# Binding the strands, loops and helix of a phage tail terminator

This site asks a binder to cover nonpolar side chains on both strands and a helix while accommodating the charged loops beside them. The chemical problem is to bury greasy surface without stranding polar groups away from water. The target is a phage tail terminator family protein from Clostridium, possibly a single domain of it. Nothing here is measured: every structure and outcome comes from computational prediction.

Target sequence: MLKEIINDVVETIASNFTNCTVYVGNTEKNIKRPSFLVSYKESTIEALNLWTYRDNMIIQIIYFAPLNNNVPDAMEQYSVYDKLNKLFAQGFITVKDRKIKINKITGGNNDYFIKELIGETGYREIFIKLYLDVPECREEQLNYGDNNETSKSIEFKLQEV

Starting binder: SNEESIKKVKKIIKMVKKLKDMGYFETLFTLRDALKELVKVALANKGRPKVLDKAKEALRGLVKYKKAGDFDGNADMIPKIEKKLEKVLEALQQ

This is the structural model for those sequences.
């Protein structure tokens, strides 16, 4: 479901921020502003039983505000951050008529230790992370008809953003 | 440990050398990761003023480049950041 989830998040953002470009990837040296990056961050897979598992999925949304003298517009960042949180505040997204639960939303990005060391922050972009609970079915497991196998926990890391 | 700090700085130097061949988002995330790792080196060496001072100079270079936003137009900062990181490595090896 990762592709469908990304597409739904992109469409939600695009329909609510019609003057913004929404990226899912880019190899170019420059970007348009204002814009967003929607990306898959990470998954933790937990086996629930022989034919089902839970994908604890993290989707990240970064906002790239218009620049004023090479500094992002902070008031635009705060406004967009508030609107992004409100877009997902009901606690789920709907993908192919499935409600996918949002376990939590986190965001911000000030690195306090960098400020203490050098009086500056190391990151200036505003973001949110959606922590999704995505139960899935192992299609091939439905064909075995054998109940002697034990469920296994599978954990892997796909990508960091 | 001092050996762990040396390994981290060498890793950061390799990351910075690759920046010239990266697109915007990859550059942004690589800089964030390099900053996080260099902070760990600085904090681990708070009791060593020469190491800490060089680490702070390298941190300022990385932050300045990240804030510049036009990574292609400011690519001349990359060799300067490399030199600052080599000075951190030199201080750790004394």
């Amino acid at each position: 479901m990762l592709k469908e989830i990304i597409n739904d998040v992109v469409e939600t953002i695009a329909s609510n921020f019609t003057n913004c470009t929404v990226y899912v990837g880019n190899t170019e040296k420059n970007i348009k502003r204002p814009s967003f990056l929607v990306s898959y961050k990470e998954s933790t897979i937990e086996a629930l039983n022989l034919w089902t598992y839970r994908d604890n999925m993290i989707i990240q949304i970064i906002y790239f505000a218009p620049l004023n003298n090479n500094v992002p517009d902070a008031m635009e960042q705060y406004s967009v951050y508030d609107k992004l949180n409100k877009l997902f505040a009901q606690g789920f997204i709907t993908v192919k008529d499935r409600k996918i639960k949002i376990n939590k939303i986190t965001g911000g990005n000030n690195d306090y230790f960098i400020k203490e060391l050098i009086g500056e922050t190391g990151y200036r972009e505003i973001f949110i992370k959606l922590y999704l609970d995505v139960p899935e079915c192992r299609e091939e497991q439905l064909n075995y008809g054998d109940n002697n196998e034990t469920s296994k926990s599978i954990e892997f890391k796909l990508q960091e953003v | 440990s001092n050996e762990e700090s040396i390994k981290k700085v060498k890793k950061i130097i390799k990351m910075v050398k690759k920046l010239k061949d990266m697109g915007y988002f990859e550059t942004l995330f690589t800089l964030r990761d390099a900053l996080k790792e260099l902070v760990k080196v600085a904090l681990a060496n708070k009791g060593r003023p020469k190491v800490l001072d060089k680490a702070k100079e390298a941190l300022r270079g990385l932050v300045k480049y990240k804030k510049a936003g036009d990574f292609d137009g400011n690519a001349d900062m990359i060799p300067k950041i490399e030199k600052k990181l080599e000075k951190v490595l030199e201080a750790l090896q004394q």

Each trial mutates the template, meaning the best design so far, and is compared with it.

## Binder helices 2 and 3

Trial 1 changes K to N at position 67, in helix 3, where the lysine forms a salt bridge with target E120. Predicted affinity rises, and this becomes the template. The asparagine only grazes target N70, T121, G122 and Y123, so the contacts do not explain the gain.

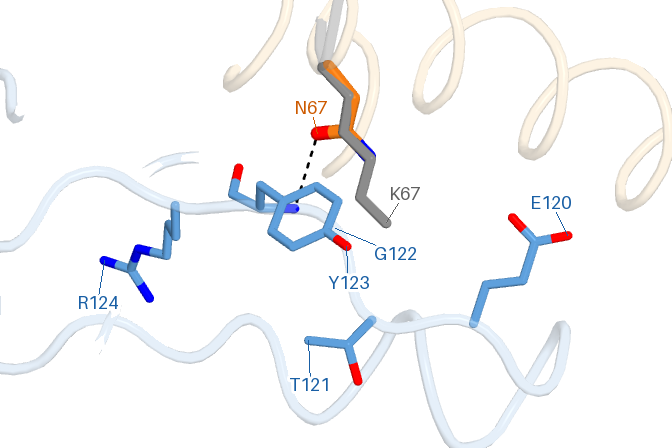
K to N at position 67 near target E120 and T121 to R124, with the old side chain gray, the new one orange and target residues blue. Throughout, dashed lines are the polar contacts of just the one model drawn; some don't hold up in repeat predictions, and the text doesn't count them.

Trial 2 changes L to F at position 28, in helix 2, where the leucine rests on target F64. Predicted affinity rises again, and the mutation is kept. The ring retains F64 and reaches target E125, which also gains a salt bridge with binder K66. The larger side chain probably fills this space better.

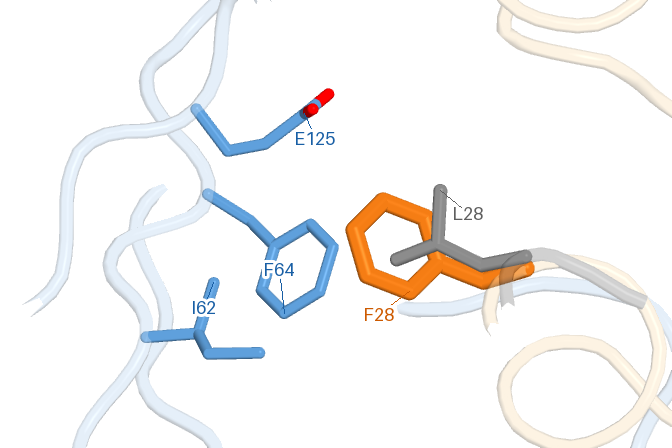
L to F at position 28, with target I62, F64 and E125.

Trial 3 combines F to L at position 28, R to Q at position 32 and N to K at position 67. In the template, F28 touches target F64 and E125, R32 lies on target Y123, and N67 contacts target R124 and hydrogen-bonds to the T121 backbone. Predicted affinity falls, so the template stands. Q32 keeps Y123 and K67 regains E120, but both contacts with target E125 disappear. Losing the ring is a plausible cause, though this combination cannot isolate it.

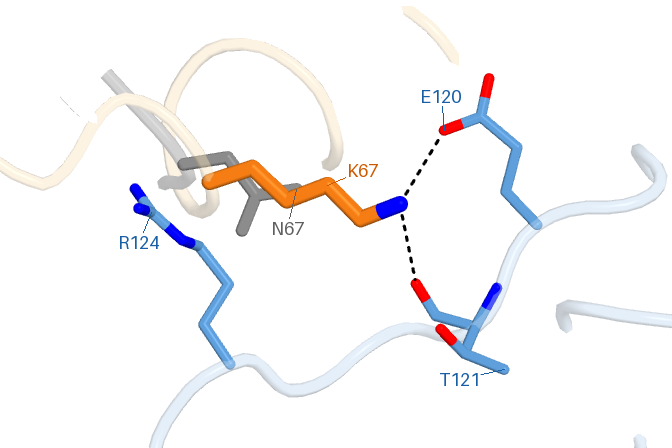
N to K at position 67, with target E120, T121 and R124.

## The side facing the target's strands

Trial 4 makes F to H at position 29, R to W at position 32 and K to L at position 56. The original residues contact target L37 and I62, Y123, and I118, respectively. Predicted affinity falls sharply, and the variant is dropped. No reliable pose emerges. A polar histidine may suit the aliphatic strand surface poorly, or tryptophan may be too bulky, but the effects cannot be separated.

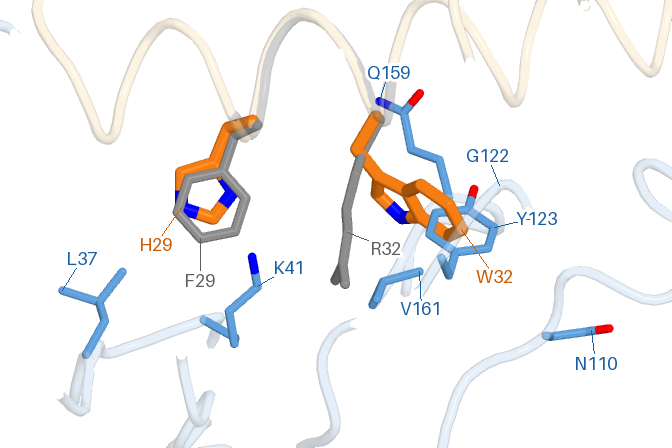
F to H at position 29 and R to W at position 32, overlaid on the earlier pose near target L37, K41 and Y123.

Trial 5 changes F to Y at position 25, whose ring nestles among target Y23, G25, N26, I31, L37 and F64. A steep fall in predicted affinity rules the mutation out. The binder cannot be placed with confidence. Since only a hydroxyl is added, the pocket likely lacks either room or a hydrogen-bond partner for it.

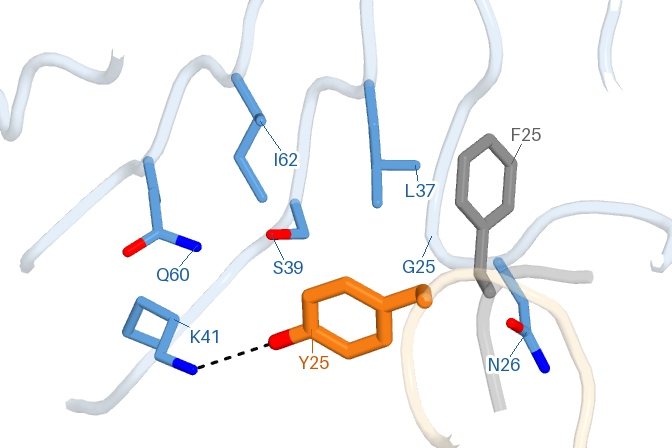
F to Y at position 25, with target G25, N26, L37 and I62.

## Along helix 2 and its neighbors

Trial 6 makes L to A at position 19, K to R at position 36 and K to R at position 40. L19 brushes target K29, K36 brushes target Y123, and K40 has no lasting contact. Predicted affinity holds about level, and the template is retained. R36 hydrogen-bonds to target N110, while binder F25 loses target G25 and N26. These changes may offset each other or simply matter little.

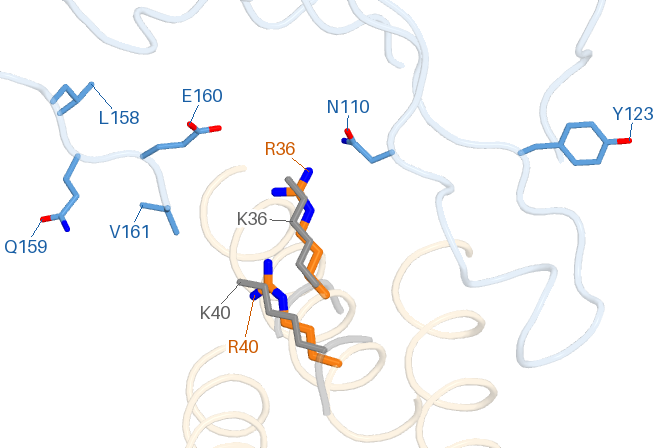
K to R at positions 36 and 40, with target N110, Y123 and L158 to V161.

Trial 7 combines G to N at position 23, Y to A at position 24 and L to K at position 43. G23 skims target T27 and E28, and L43 rests on target F113. Y24 lies against target K29, I31 and F64, hydrogen-bonds to R33, and pairs backbones with E28. Predicted affinity falls a long way, and none of the mutations is kept. N23 meets target N26 and T27, A24 shifts to T27 and N30, and K43 forms a salt bridge with target E116. Binder K20 and M22 lose their backbone bonds to target K29. The new polar contacts seemingly cannot replace the lost packing and loop bonds, though no single mutation can be blamed.

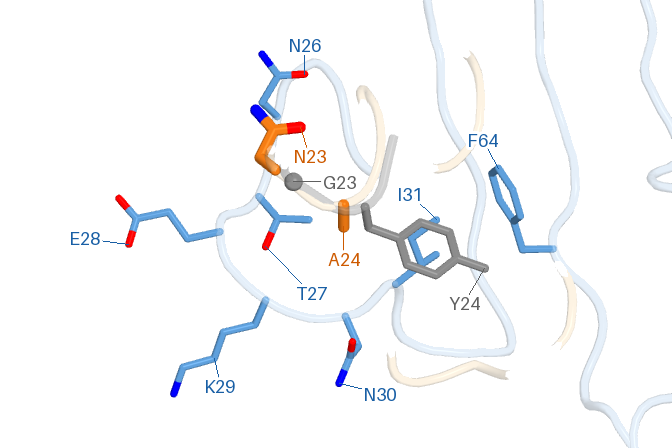
Y to A at position 24 and G to N at position 23, with target N26 to I31 and F64.

Trial 8 makes Y to F at position 24, R to M at position 32 and N to K at position 67. Y24 has the contacts just described, R32 lies on target Y123, and N67 meets target T121 and R124. Predicted affinity rises, making this the new template. F24 gives up target R33 and K29 but keeps E28, I31 and F64. M32 stays on Y123, and K67 restores the E120 salt bridge while holding T121 and R124. Less polar side chains at 24 and 32 may be cheaper to bury, but credit belongs to the set. Lysine's return also cautions against reading trial 1 as a general preference for asparagine.

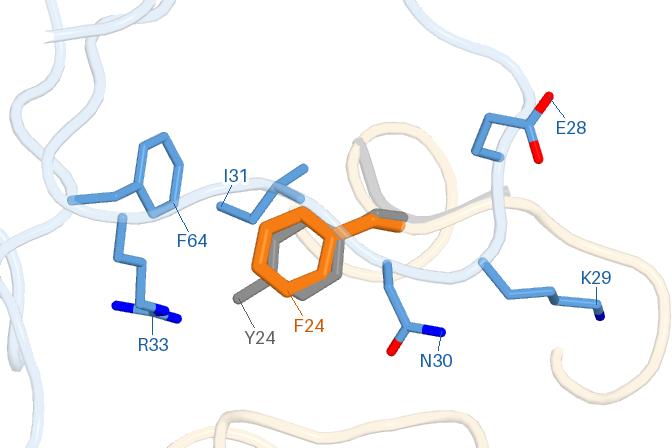
Y to F at position 24, with target E28 to I31, R33 and F64.

## Binder helices 4 and 2

Trial 9 changes A to K at position 75, a helix 4 site with no persistent target contact. Predicted affinity is essentially unchanged, and alanine stays. The lysine finds no partner either, presumably remaining in solvent.

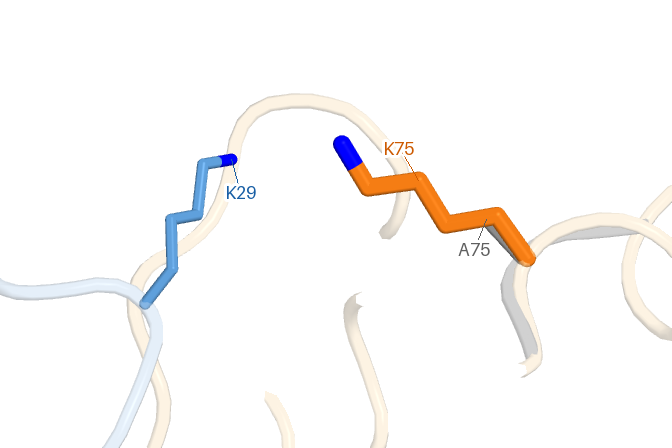
A to K at position 75, with target K29.

Trial 10 changes T to K at position 27, in helix 2, where threonine makes no stable contact with the target. There is little movement in predicted affinity, so the template stands. The lysine sits near the like charge of target K29, and the hydrogen bonds from binder M22 to target K29 and from binder K66 to target G122 disappear. These disturbances apparently cost little.

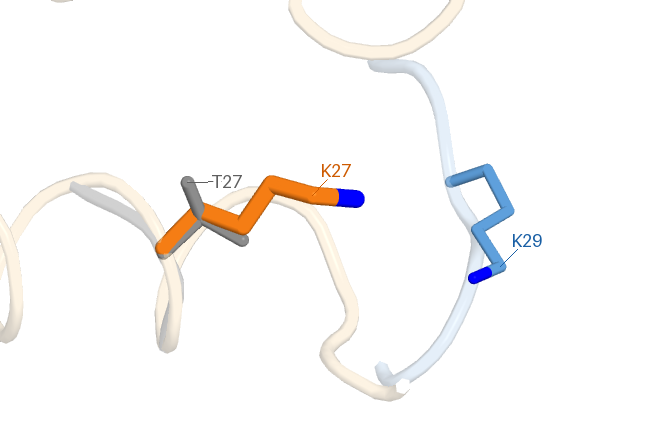
T to K at position 27, with target K29.

## Contacts with the target's strands and helix

Trial 11 changes F to V at position 25, the ring enclosed by target Y23, G25, N26, I31, L37 and F64. Predicted affinity falls, and phenylalanine stays. Valine reaches only N26 and L37. Together with trial 5, this suggests a pocket that valine underfills and that rejects tyrosine's hydroxyl.

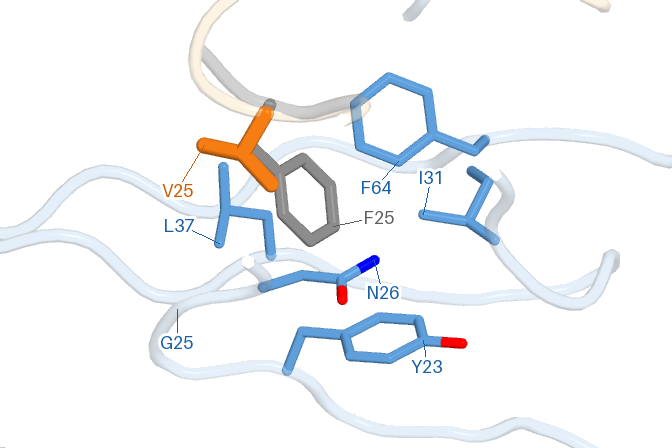
F to V at position 25, with target Y23, G25, N26, I31, L37 and F64.

Trial 12 changes L to E at position 59, where helix 3 presses on target L117 and I118. The fall in predicted affinity is large, and the mutation is discarded. Glutamate meets the same residues, probably paying heavily to bury its charge. Helix 2 contacts also rearrange: binder M32 trades target Y123 for Y112, while binder L35 and V39 lose target I114 and L117, respectively.

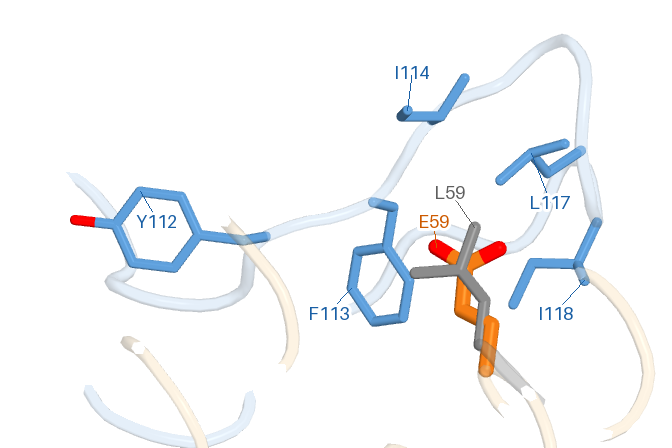
L to E at position 59, with target Y112, F113, I114, L117 and I118.

Trial 13 changes F to L at position 24, which packs against target I31 and F64 and pairs backbones with E28. Predicted affinity falls steeply, leaving the template in place. No trustworthy pose is found. Hydrophobicity alone seems insufficient here: tyrosine and phenylalanine both fit, pointing to a need for a flat ring.

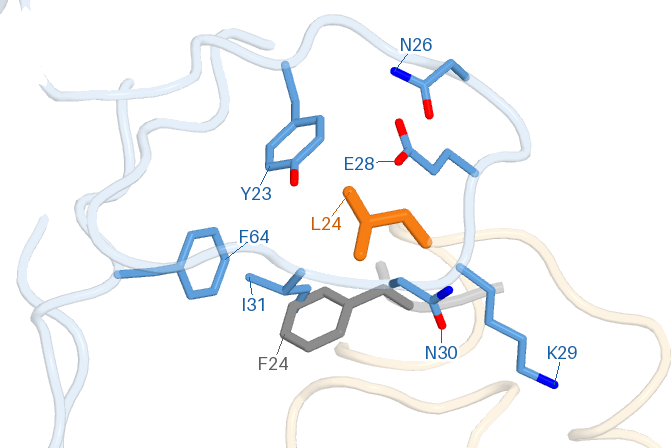
F to L at position 24, with target E28 to I31 and F64.

## Helix 3 and the following loop

Trial 14 changes G to I at position 69, a loop residue that grazes target R33 and L67. Predicted affinity stays much the same, and glycine is retained. Isoleucine only brushes target K29 and R124. Binder D70 gains salt bridges with target R33 and R124, but binder V63, K67 and D72 each lose packing, so gains and losses may cancel.

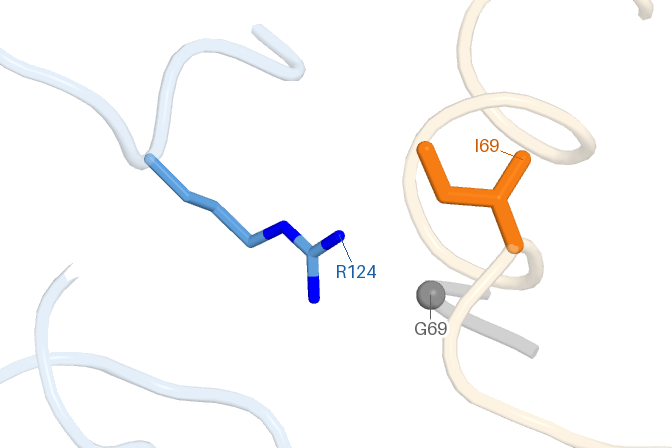
G to I at position 69 near target R124, with the old binder overlaid on the new pose.

Trial 15 changes R to K at position 60, which leans on target I118. With no appreciable change in predicted affinity, arginine stays. Lysine makes the same contact, likely because either residue offers a stretch of hydrocarbon chain.

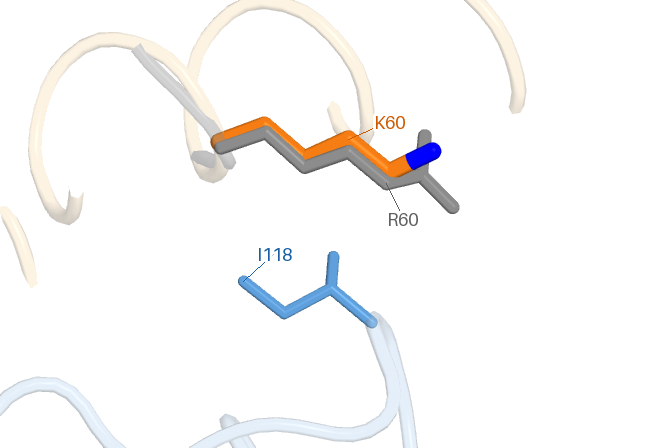
R to K at position 60, with target I118.

Trial 16 changes D to E at position 72, a loop residue resting against target K29. Predicted affinity again holds steady, and the mutation is not adopted. Glutamate keeps K29 and adds a hydrogen bond to target N30, which may gain little in competition with water.

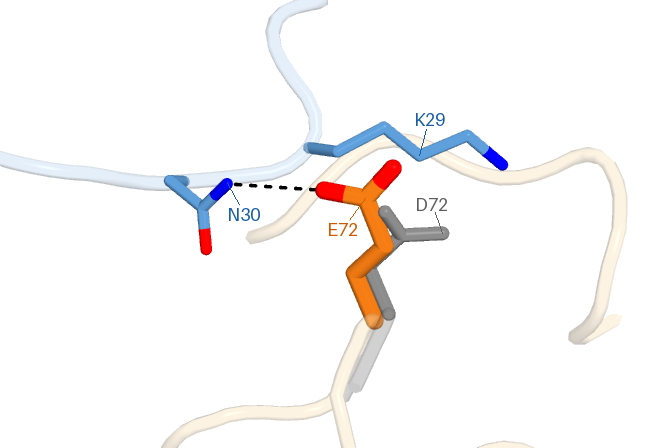
D to E at position 72, with target K29 and N30.

## What this target wants

The best design is the template from trial 8, with a confidently modelled interface and predicted affinity far above the start. It carries Y to F at position 24, L to F at position 28 and R to M at position 32, with position 67 back at lysine.

Final binder: SNEESIKKVKKIIKMVKKLKDMGFFETFFTLMDALKELVKVALANKGRPKVLDKAKEALRGLVKYKKAGDFDGNADMIPKIEKKLEKVLEALQQ

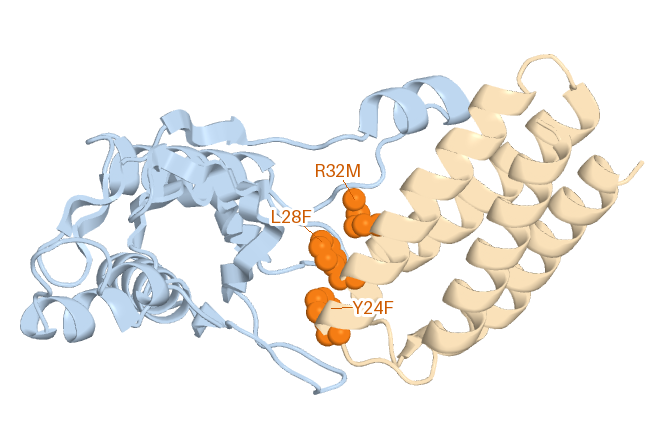
The final complex, with the target pale blue, the binder pale orange and side chains that differ from the start as orange spheres.

The predictions favor an aromatic cluster at binder positions 24, 25 and 28, around target F64. Position 24 prefers a ring to leucine, position 25 prefers phenylalanine to valine or tyrosine, and position 28 prefers phenylalanine to leucine. Binder F29 covers target L37 and I62, and M32 covers target Y123, though neither position is tested alone.

The target's helix calls for a second nonpolar patch, with binder L35, V39, L43 and L59 covering target F113, I114, L117 and I118. Only position 59 is tested alone, and it strongly disfavors glutamate. At the edges, binder K46, K66 and K67 pair with target glutamates, but extra hydrogen bonds and salt bridges bring no dependable predicted gain, and positions 27, 60, 69, 72 and 75 tolerate the substitutions tried. Above all, the predictions argue against shrinking the central rings, adding a hydroxyl at position 25, or placing charge against the target's nonpolar helix face.